A phenylalanine on a β-strand was the most distinctive residue of the site, an aromatic ring flanked by isoleucines and glutamates. The target was a glyoxalase from Streptosporangiaceae, and the binder was an 81-residue minibinder. All structures and outcomes described here were computed rather than measured, and remain unverified predictions.

Target sequence: MPVLGGFHHVRLPVSDVGKSLEWYTRVLRLEVSIEFIEDGVLGAVALIDANRTLTLALREDPQRAAGLAGFNALSFGVPTMQALRVWAGHLDALGVEHSGIAEGSTGWLIGGIIDPDDMEIRLFTHERRP

Starting binder sequence: MLTIEELIELAAAEGAVDPNDPKQYDRARRLLEAALAENPGFLNFDPSDPGFKVVIRTKPKFSDDDEDFMIFVEQELRRRQ

The predicted pose of the binder on its target:
């Protein structure tokens, strides 16, 4: 029986790799693991989280990035409600707009986080409501 | 400590490089040599260095396969720490 082992990586088109690199590292606390430089120009990066649970690749592709504007393509998981509160505080400290902590059907989330290409990012707890 | 040859063999075993395609082997070697040229310590990744990153410079554009291979290599180096 075939089984998936999770994401090897996700590749996201962006209009400006440098701008998105700055945003994702600052806002989502990701770290740069690879820089791909083509003829002196940064064309792509790979980003990782501190716990090595994900690799997010950003590739400069303005046409495809424009196609994702207004769409929620990525939702990240956090382990607990307390972790989600810490995230809300972090976003507030940076002046990043978001929905605040909202109740979903199975747990809690923060939505309305908008990346540099107008794509929505959401954060969900894995912790369920009592 | 991994060598370039060992990394390519691991990539082939995991399906990231086709063992029956010498062009893929040559390309993988060139990518690893380019990474080593940017950082001589690349193959000796130190998990205590929080700022370590891979940098690769080429003149032509990277293909999807080139990016996927380098992501595989980076993940493998970190996992072995």
């Amino acid at each position: 029986m075939p089984v998936l082992g999770g994401f090897h990586h996700v590749r996201l088109p962006v209009s400006d790799v440098g701008k998105s690199l700055e945003w994702y590292t600052r806002v989502l606390r990701l770290e740069v693991s690879i820089e791909f430089i083509e003829d002196g120009v940064l064309g792509a990066v790979a980003l990782i989280d501190a716990n090595r649970t994900l690799t997010l690749a950003l590739r400069e592709d303005p046409q495809r990035a424009a196609g994702l504007a207004g769409f929620n393509a990525l939702s990240f998981g956090v382990p607990t409600m307390q972790a989600l509160r810490v995230w809300a505080g972090h976003l507030d400290a940076l002046g990043v707009e978001h929905s605040g902590i909202a109740e979903g059907s199975t747990g809690w989330l923060i939505g309305g986080i908008i990346d540099p290409d107008d794509m929505e990012i959401r954060l969900f707890t894995h912790e369920r409501r009592p | 400590m991994l060598t370039i040859e060992e990394l390519i063999e691991l990539a082939a075993a995991e399906g990231a490089v086709d063992p029956n395609d010498p062009k893929q082997y040559d390309r993988a070697r060139r990518l690893l040599e380019a990474a080593l040229a940017e950082n001589p310590g690349f193959l000796n990744f130190d998990p205590s260095d929080p700022g370590f990153k891979v940098v690769i410079r080429t003149k032509p554009k990277f293909s999807d396969d080139d990016e996927d291979f380098m992501i595989f290599v980076e993940q493998e180096l970190r996992r072995r720490q």

In the starting design, the binder's first strand paired with the target backbone from Ser33 to Asp39. The binder's Ile56, Phe62, Glu67 and Met70 gathered around the target's phenylalanine, Phe36. Its third helix crossed the neighbouring surface, forming salt bridges with the target's Arg11 and Arg59 and hydrogen bonds with His8, His9 and Thr55. Each mutant was made from the current lead, initially this design, and compared with it.

## Mutant 1: F62M

With F62M, the binder was predicted to hold the target about as tightly as before. Its loop residue Phe62 had packed against the target's Phe36, Ile37 and Glu38. Methionine retained only the packing on Phe36, along with a backbone hydrogen bond to Glu38. The target's Arg59 also lost its salt bridge with the binder's Asp64 and gained a like-charged neighbour in Lys61. A flexible hydrophobic chain apparently sufficed here, but the lead kept phenylalanine.

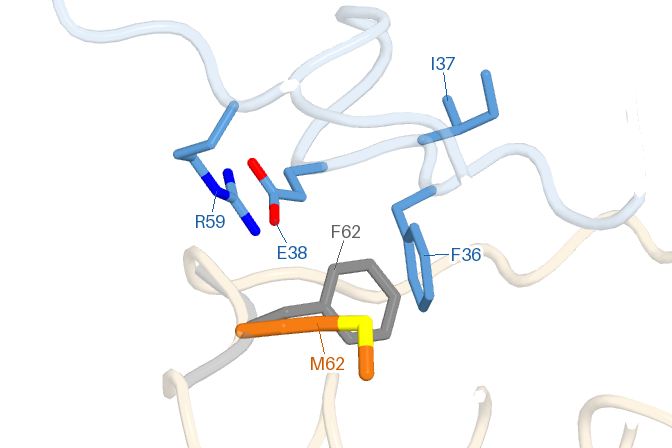
F62M, with the old side chain in gray, the new one in orange, and the target's Phe36, Ile37, Glu38 and Arg59 in blue. Dashes in these pictures mark polar contacts in a single prediction; the discussion ignores those that don't recur across predictions.

## Mutant 2: Q75K

Grafting Q75K onto the current lead left its predicted grip essentially unchanged. In the third helix, Gln75 had formed hydrogen bonds with the target's Thr55 and with both the backbone and side chain of His8. Lysine, another long hydrogen-bond donor, replaced the bond to the histidine side chain with packing and kept the others, while the binder's Ile71 also reached His8. The exchange seemed even, and Gln75 stayed.

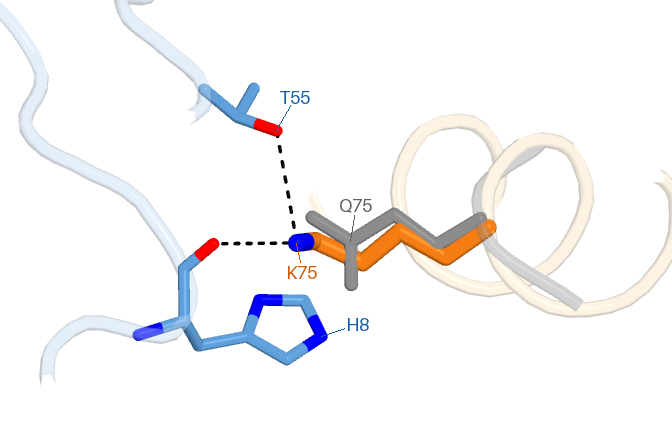
Q75K beside the target's His8 and Thr55.

## Mutant 3: V54Y

According to the model, V54Y weakened the interface. The binder's strand residue Val54 had packed on the target's Ile34 and made backbone hydrogen bonds with Ser33 and Glu35. Tyrosine did the same, so the contacts did not explain the loss. Its broad ring may have fitted less comfortably against Ile34 than a branched aliphatic group. Valine was retained.

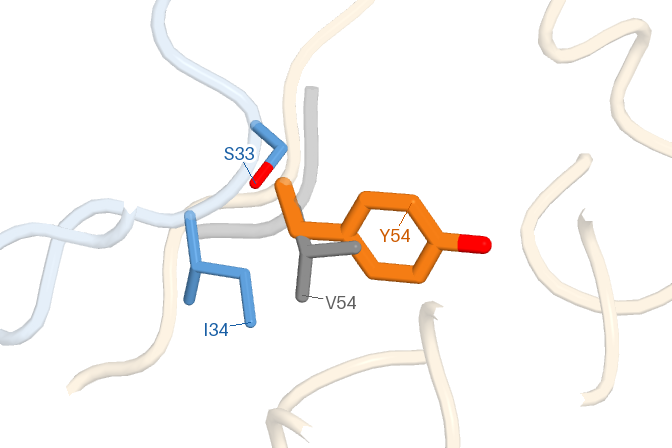
V54Y beside the target's Ser33 and Ile34.

## Mutant 4: K61H

The predicted interface of K61H was probably poorer than that of the current lead. The binder's loop residue Lys61 had rested against the target's Glu38, and histidine kept this packing while adding a hydrogen bond. Histidine is mostly uncharged at neutral pH, however, so losing a positive charge near the glutamate may have outweighed the new bond. The substitution was dropped.

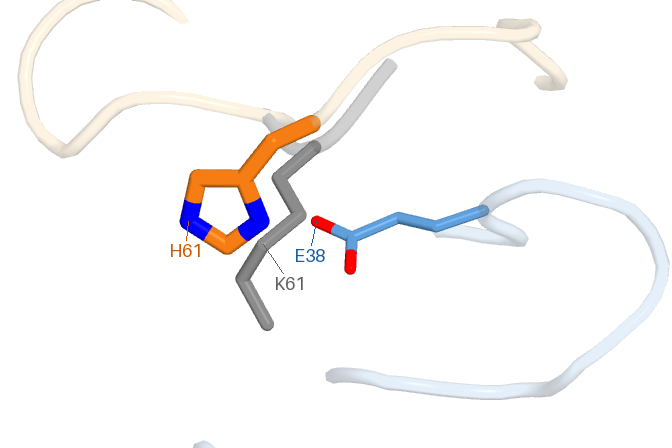
K61H beside the target's Glu38.

## Mutant 5: V55F

With V55F, the modelled binder appeared to bind less tightly. Its strand residue Val55 had only grazed the target's Glu35 and Ile37, whereas phenylalanine packed on both. Meanwhile, the binder's Lys53 lost its packing on Ser33 and Glu35, and Thr58 lost its backbone hydrogen bond with Asp39. The ring seemed to gain local contact by disturbing both ends of the strand, and it was not adopted.

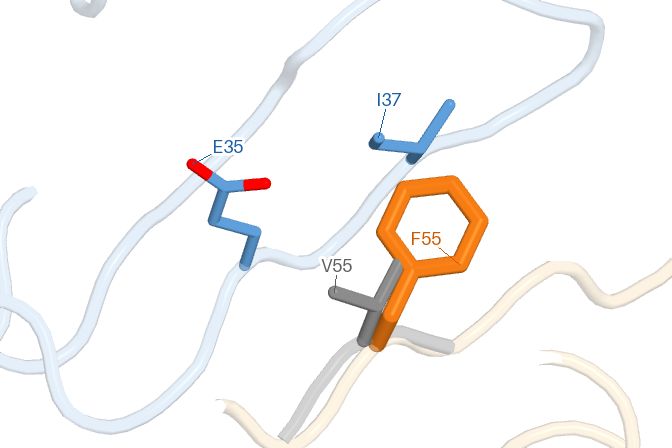
V55F beside the target's Glu35 and Ile37.

## Mutant 6: F52Y

Adding F52Y to the current lead made little difference to its predicted grip. The binder's Phe52, in the loop before the strand, scarcely reached the target's Val32, and tyrosine was equally peripheral. The added hydroxyl apparently had nothing to engage, so the lead was unchanged.

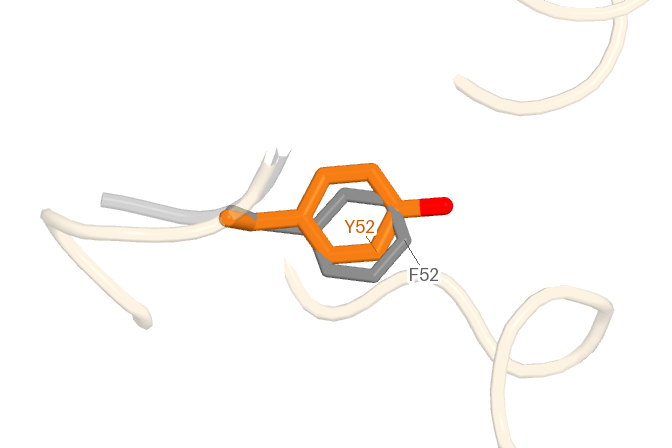
F52Y, with no target residue close enough to be drawn.

## Mutant 7: V54I

The model indicated that V54I strengthened the interface. Like valine, isoleucine packed on the target's Ile34 and maintained the backbone bonds with Ser33 and Glu35. No new contact accounted for the gain. Isoleucine keeps the β-branching that suits a strand, and its extra carbon may have improved the fit without the bulk of tyrosine. This mutant became the current lead.

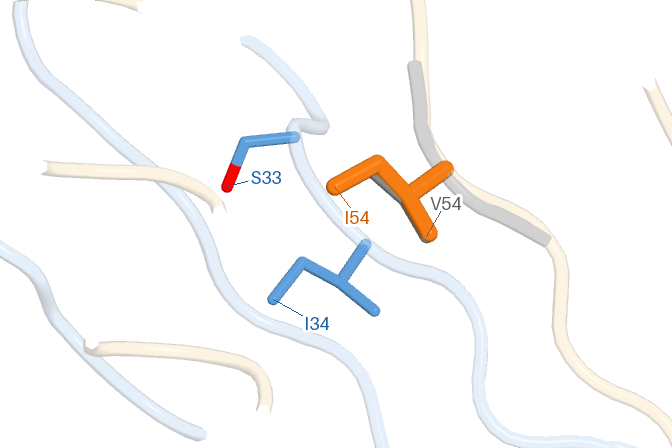
V54I beside the target's Ser33 and Ile34.

## Mutant 8: E74D

For E74D, the predicted interface was far worse than that of the current lead. Glu74, in the third helix, had packed against the target's Ser33 and Ile34. The mutant could not be placed reliably on the target, so its contacts were unknown. Aspartate preserves the charge but is shorter and less favourable in a helix, and either property could have been responsible. Glutamate was kept.

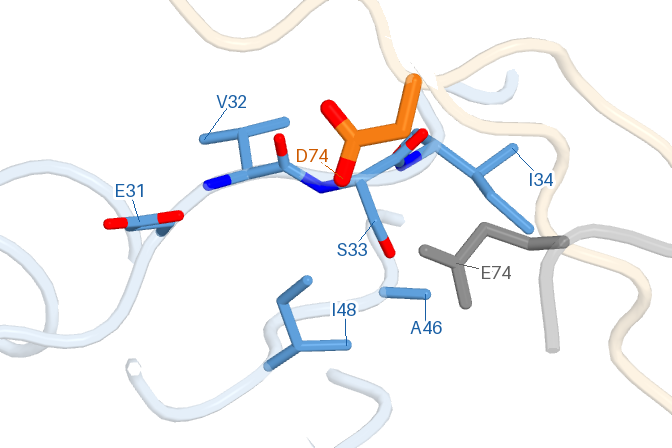
E74D, laid onto the earlier design's pose, near the target's Ser33, Ile34, Ala46 and Ile48.

## Mutant 9: R78Y

With R78Y, the binder was predicted to bind much less tightly. Near the end of the third helix, Arg78 had packed on the target's Ile48 and Arg52, despite sharing the latter's positive charge. Tyrosine removed that repulsion, yet the model found no dependable arrangement for the complex. A rigid ring may have been unable to follow the surface as arginine's flexible chain did. Arg78 remained.

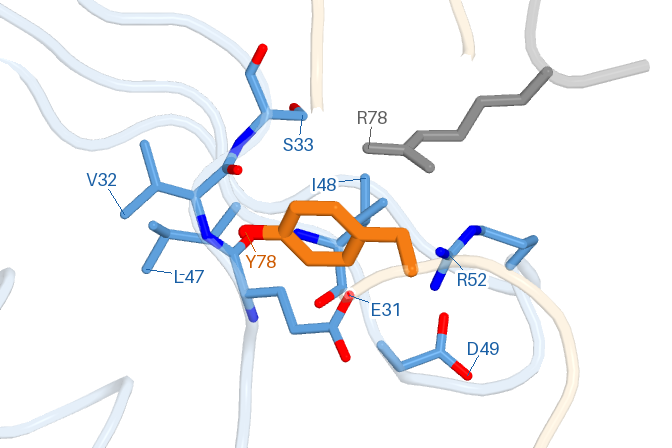
R78Y, laid onto the earlier design's pose, near the target's Ser33, Ile48 and Arg52.

## Mutant 10: T58S

Introducing T58S into the current lead improved its predicted grip. At the end of the binder's strand, serine preserved threonine's backbone hydrogen bonds with the target's Ile37 and Asp39. The only contact to change was the packing of the binder's Phe62 on Ile37, which disappeared, so the gain had no obvious source. Removing a methyl group may have let the strand settle more easily. The mutant became the current lead, carrying both V54I and T58S.

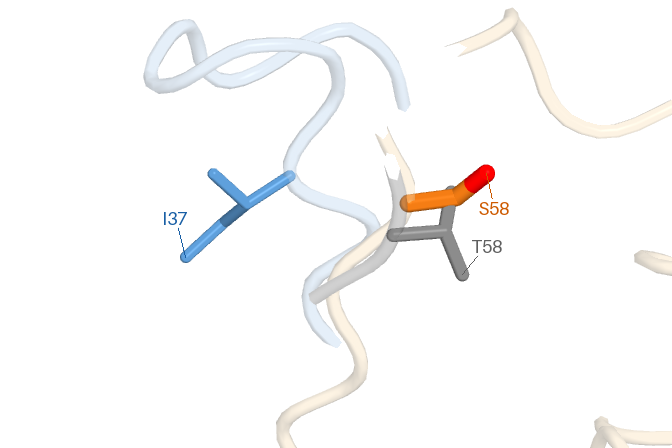
T58S beside the target's Ile37.

## Mutant 11: P60V

In the model, P60V left the interface about as strong as before. Both proline and valine at this binder loop position made only glancing contact with the target's Glu38. The loop evidently did not depend on proline's rigidity, but valine offered no advantage and was not carried forward.

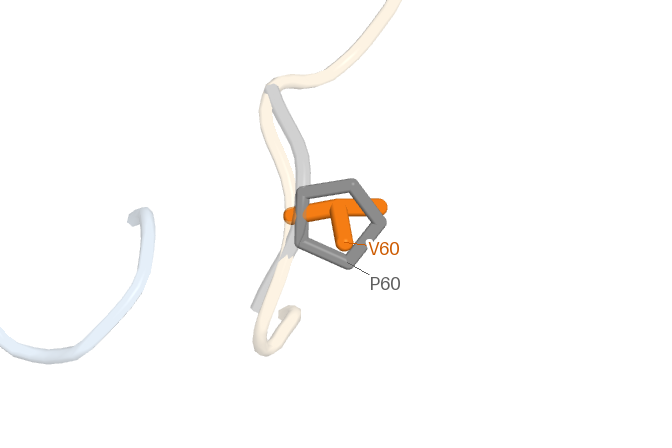
P60V, with no target residue near enough to be shown.

## Mutant 12: S58P

The computed interface of S58P fell far below that of the current lead. The binder's Ser58 had paired with the backbone of the target's Ile37 and Asp39, whereas proline lost that pairing and merely brushed Ile37. Proline lacks an amide hydrogen and restricts the backbone, which probably explains the disruption. New packing of the binder's Phe62 on the target's Gly43, Ala44 and Arg59 did not compensate, and serine stayed.

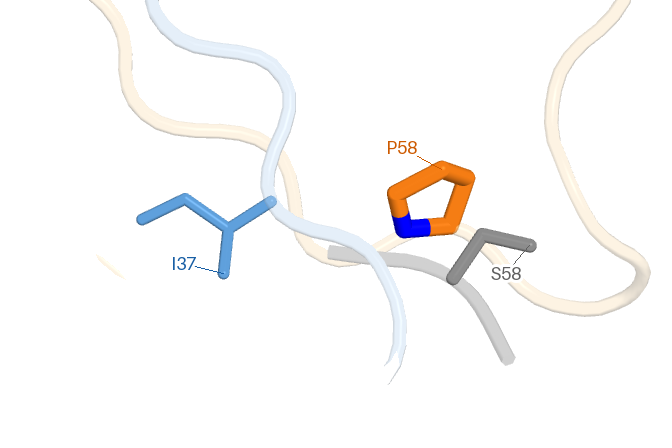
S58P beside the target's Ile37.

## Mutant 13: I56V

With I56V, the binder appeared in the model to bind about as tightly. In the middle of its strand, Ile56 had packed on the target's Phe36 and made backbone hydrogen bonds with Glu35 and Ile37. Valine preserved all of these, suggesting that a smaller β-branched hydrophobic residue was enough. The lead kept isoleucine.

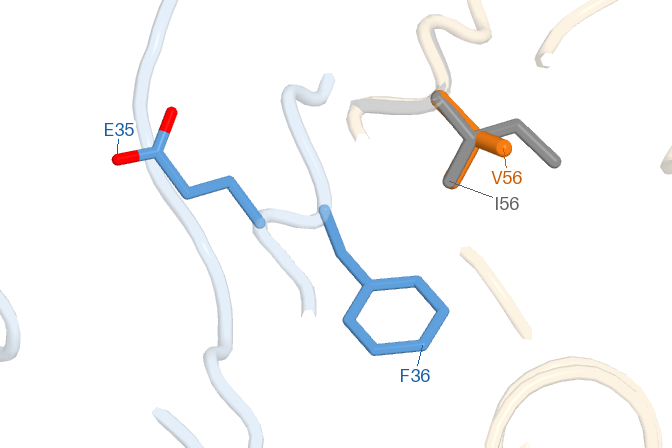
I56V beside the target's Glu35 and Phe36.

## Mutant 14: E74Q

Placing E74Q in the current lead left its predicted grip much the same. Glutamine kept glutamate's packing on the target's Ile34 and formed hydrogen bonds with Ser33 and Thr55, while the binder's Arg78 also bonded to Ser33. These additions brought no net gain, and Glu74 was retained. Together with E74D, the result suggested that side-chain length mattered more here than charge.

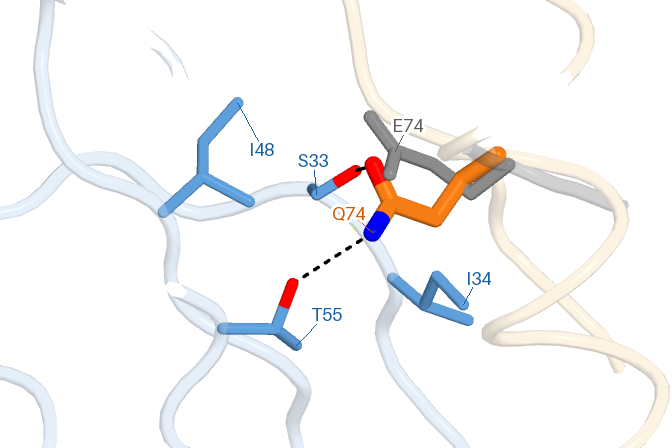
E74Q among the target's Ser33, Ile34, Ile48 and Thr55.

## Mutant 15: I56K

The model predicted that I56K greatly weakened the interface. Unlike isoleucine, lysine did not pack on the target's Phe36, and its backbone paired with Ile37 and Asp39 instead of Glu35 and Ile37. The binder's Phe52 now paired with Ser33 and Glu35, while its Lys53 shifted to Ile37 and lost its salt bridge with Glu35. The strand had thus slipped by two residues, plausibly to avoid burying a charge against the aromatic ring. The substitution was discarded.

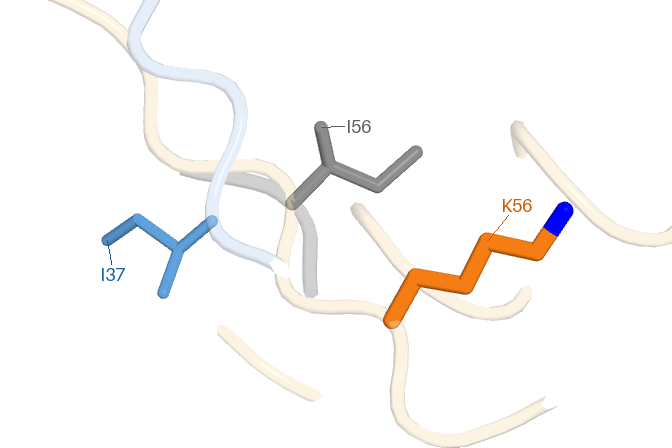
I56K near the target's Ile37, with the old binder laid onto the new pose.

## Mutant 16: D66I

D66I gave a predicted interface much poorer than that of the current lead. Asp66, early in the third helix, had only skimmed the target's Phe36, and isoleucine made no consistent contact with the target. Direct interactions therefore did not explain the loss. Aspartate often stabilizes the start of a helix and may have helped maintain the binder's own shape. It was left in place.

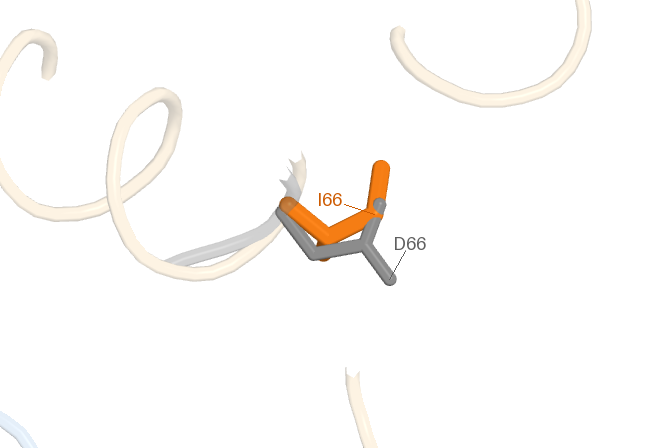
D66I, with no target residue close enough to appear.

## Mutant 17: R78W

With R78W, the binder was expected to bind far less tightly. Arginine had lain against the target's Ile48 and Arg52, but the tryptophan mutant yielded no trustworthy model of the complex. As with tyrosine, a bulky ring seemed a poor replacement for a long, flexible, charged chain. The lead kept Arg78.

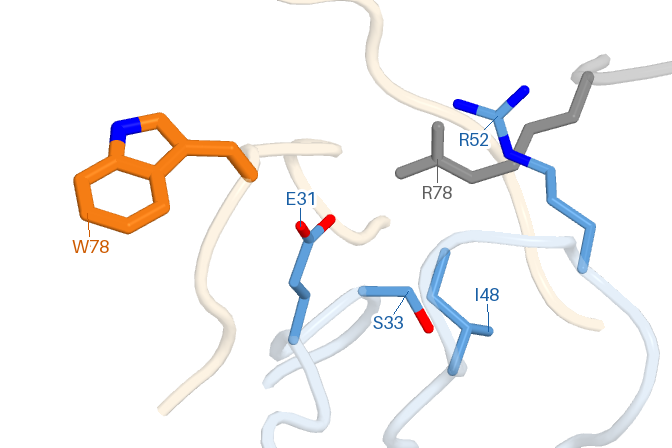
R78W, laid onto the earlier design's pose, near the target's Glu31, Ser33, Ile48 and Arg52.

## The resulting design

The best design combined V54I and T58S. It was predicted to bind far better than the starting design, and its interface was modelled with confidence.

Final binder sequence: MLTIEELIELAAAEGAVDPNDPKQYDRARRLLEAALAENPGFLNFDPSDPGFKIVIRSKPKFSDDDEDFMIFVEQELRRRQ

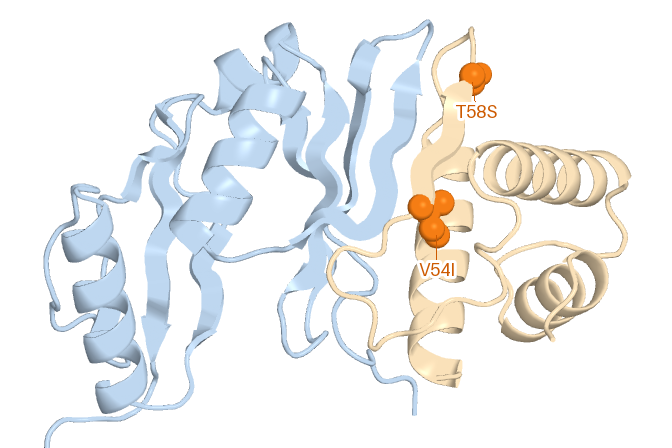
The whole final complex, with the target in pale blue, the binder in pale orange and the side chains that differ from the start as orange spheres.

## What the target preferred

The predictions favored a binder strand paired in register with the target's Ser33 to Asp39, through binder positions 54, 56 and 58. Position 54 did best with isoleucine against the target's Ile34, position 56 with isoleucine or valine against Phe36, and position 58 with serine. In the following loop, lysine was preferred to histidine at position 61 beside the target's Glu38, and either phenylalanine or methionine at position 62 could cover Phe36.

Along the helix, the models favored aspartate at binder position 66, glutamate or glutamine at 74, glutamine or lysine at 75, and arginine at 78. The binder's Glu67 and Asp68 formed salt bridges with the target's arginines, and its Met70 and Ile71 supplied packing, although these residues were never varied. Binder positions 52 and 60 tolerated the substitutions tried.

The predictions argued against aromatic rings at binder positions 54, 55 and 78, lysine at 56, proline at 58, isoleucine at 66 and a shortened side chain at 74. Overall, they favored small adjustments that preserved the strand pairing, since additional contacts alone did not ensure tighter predicted binding.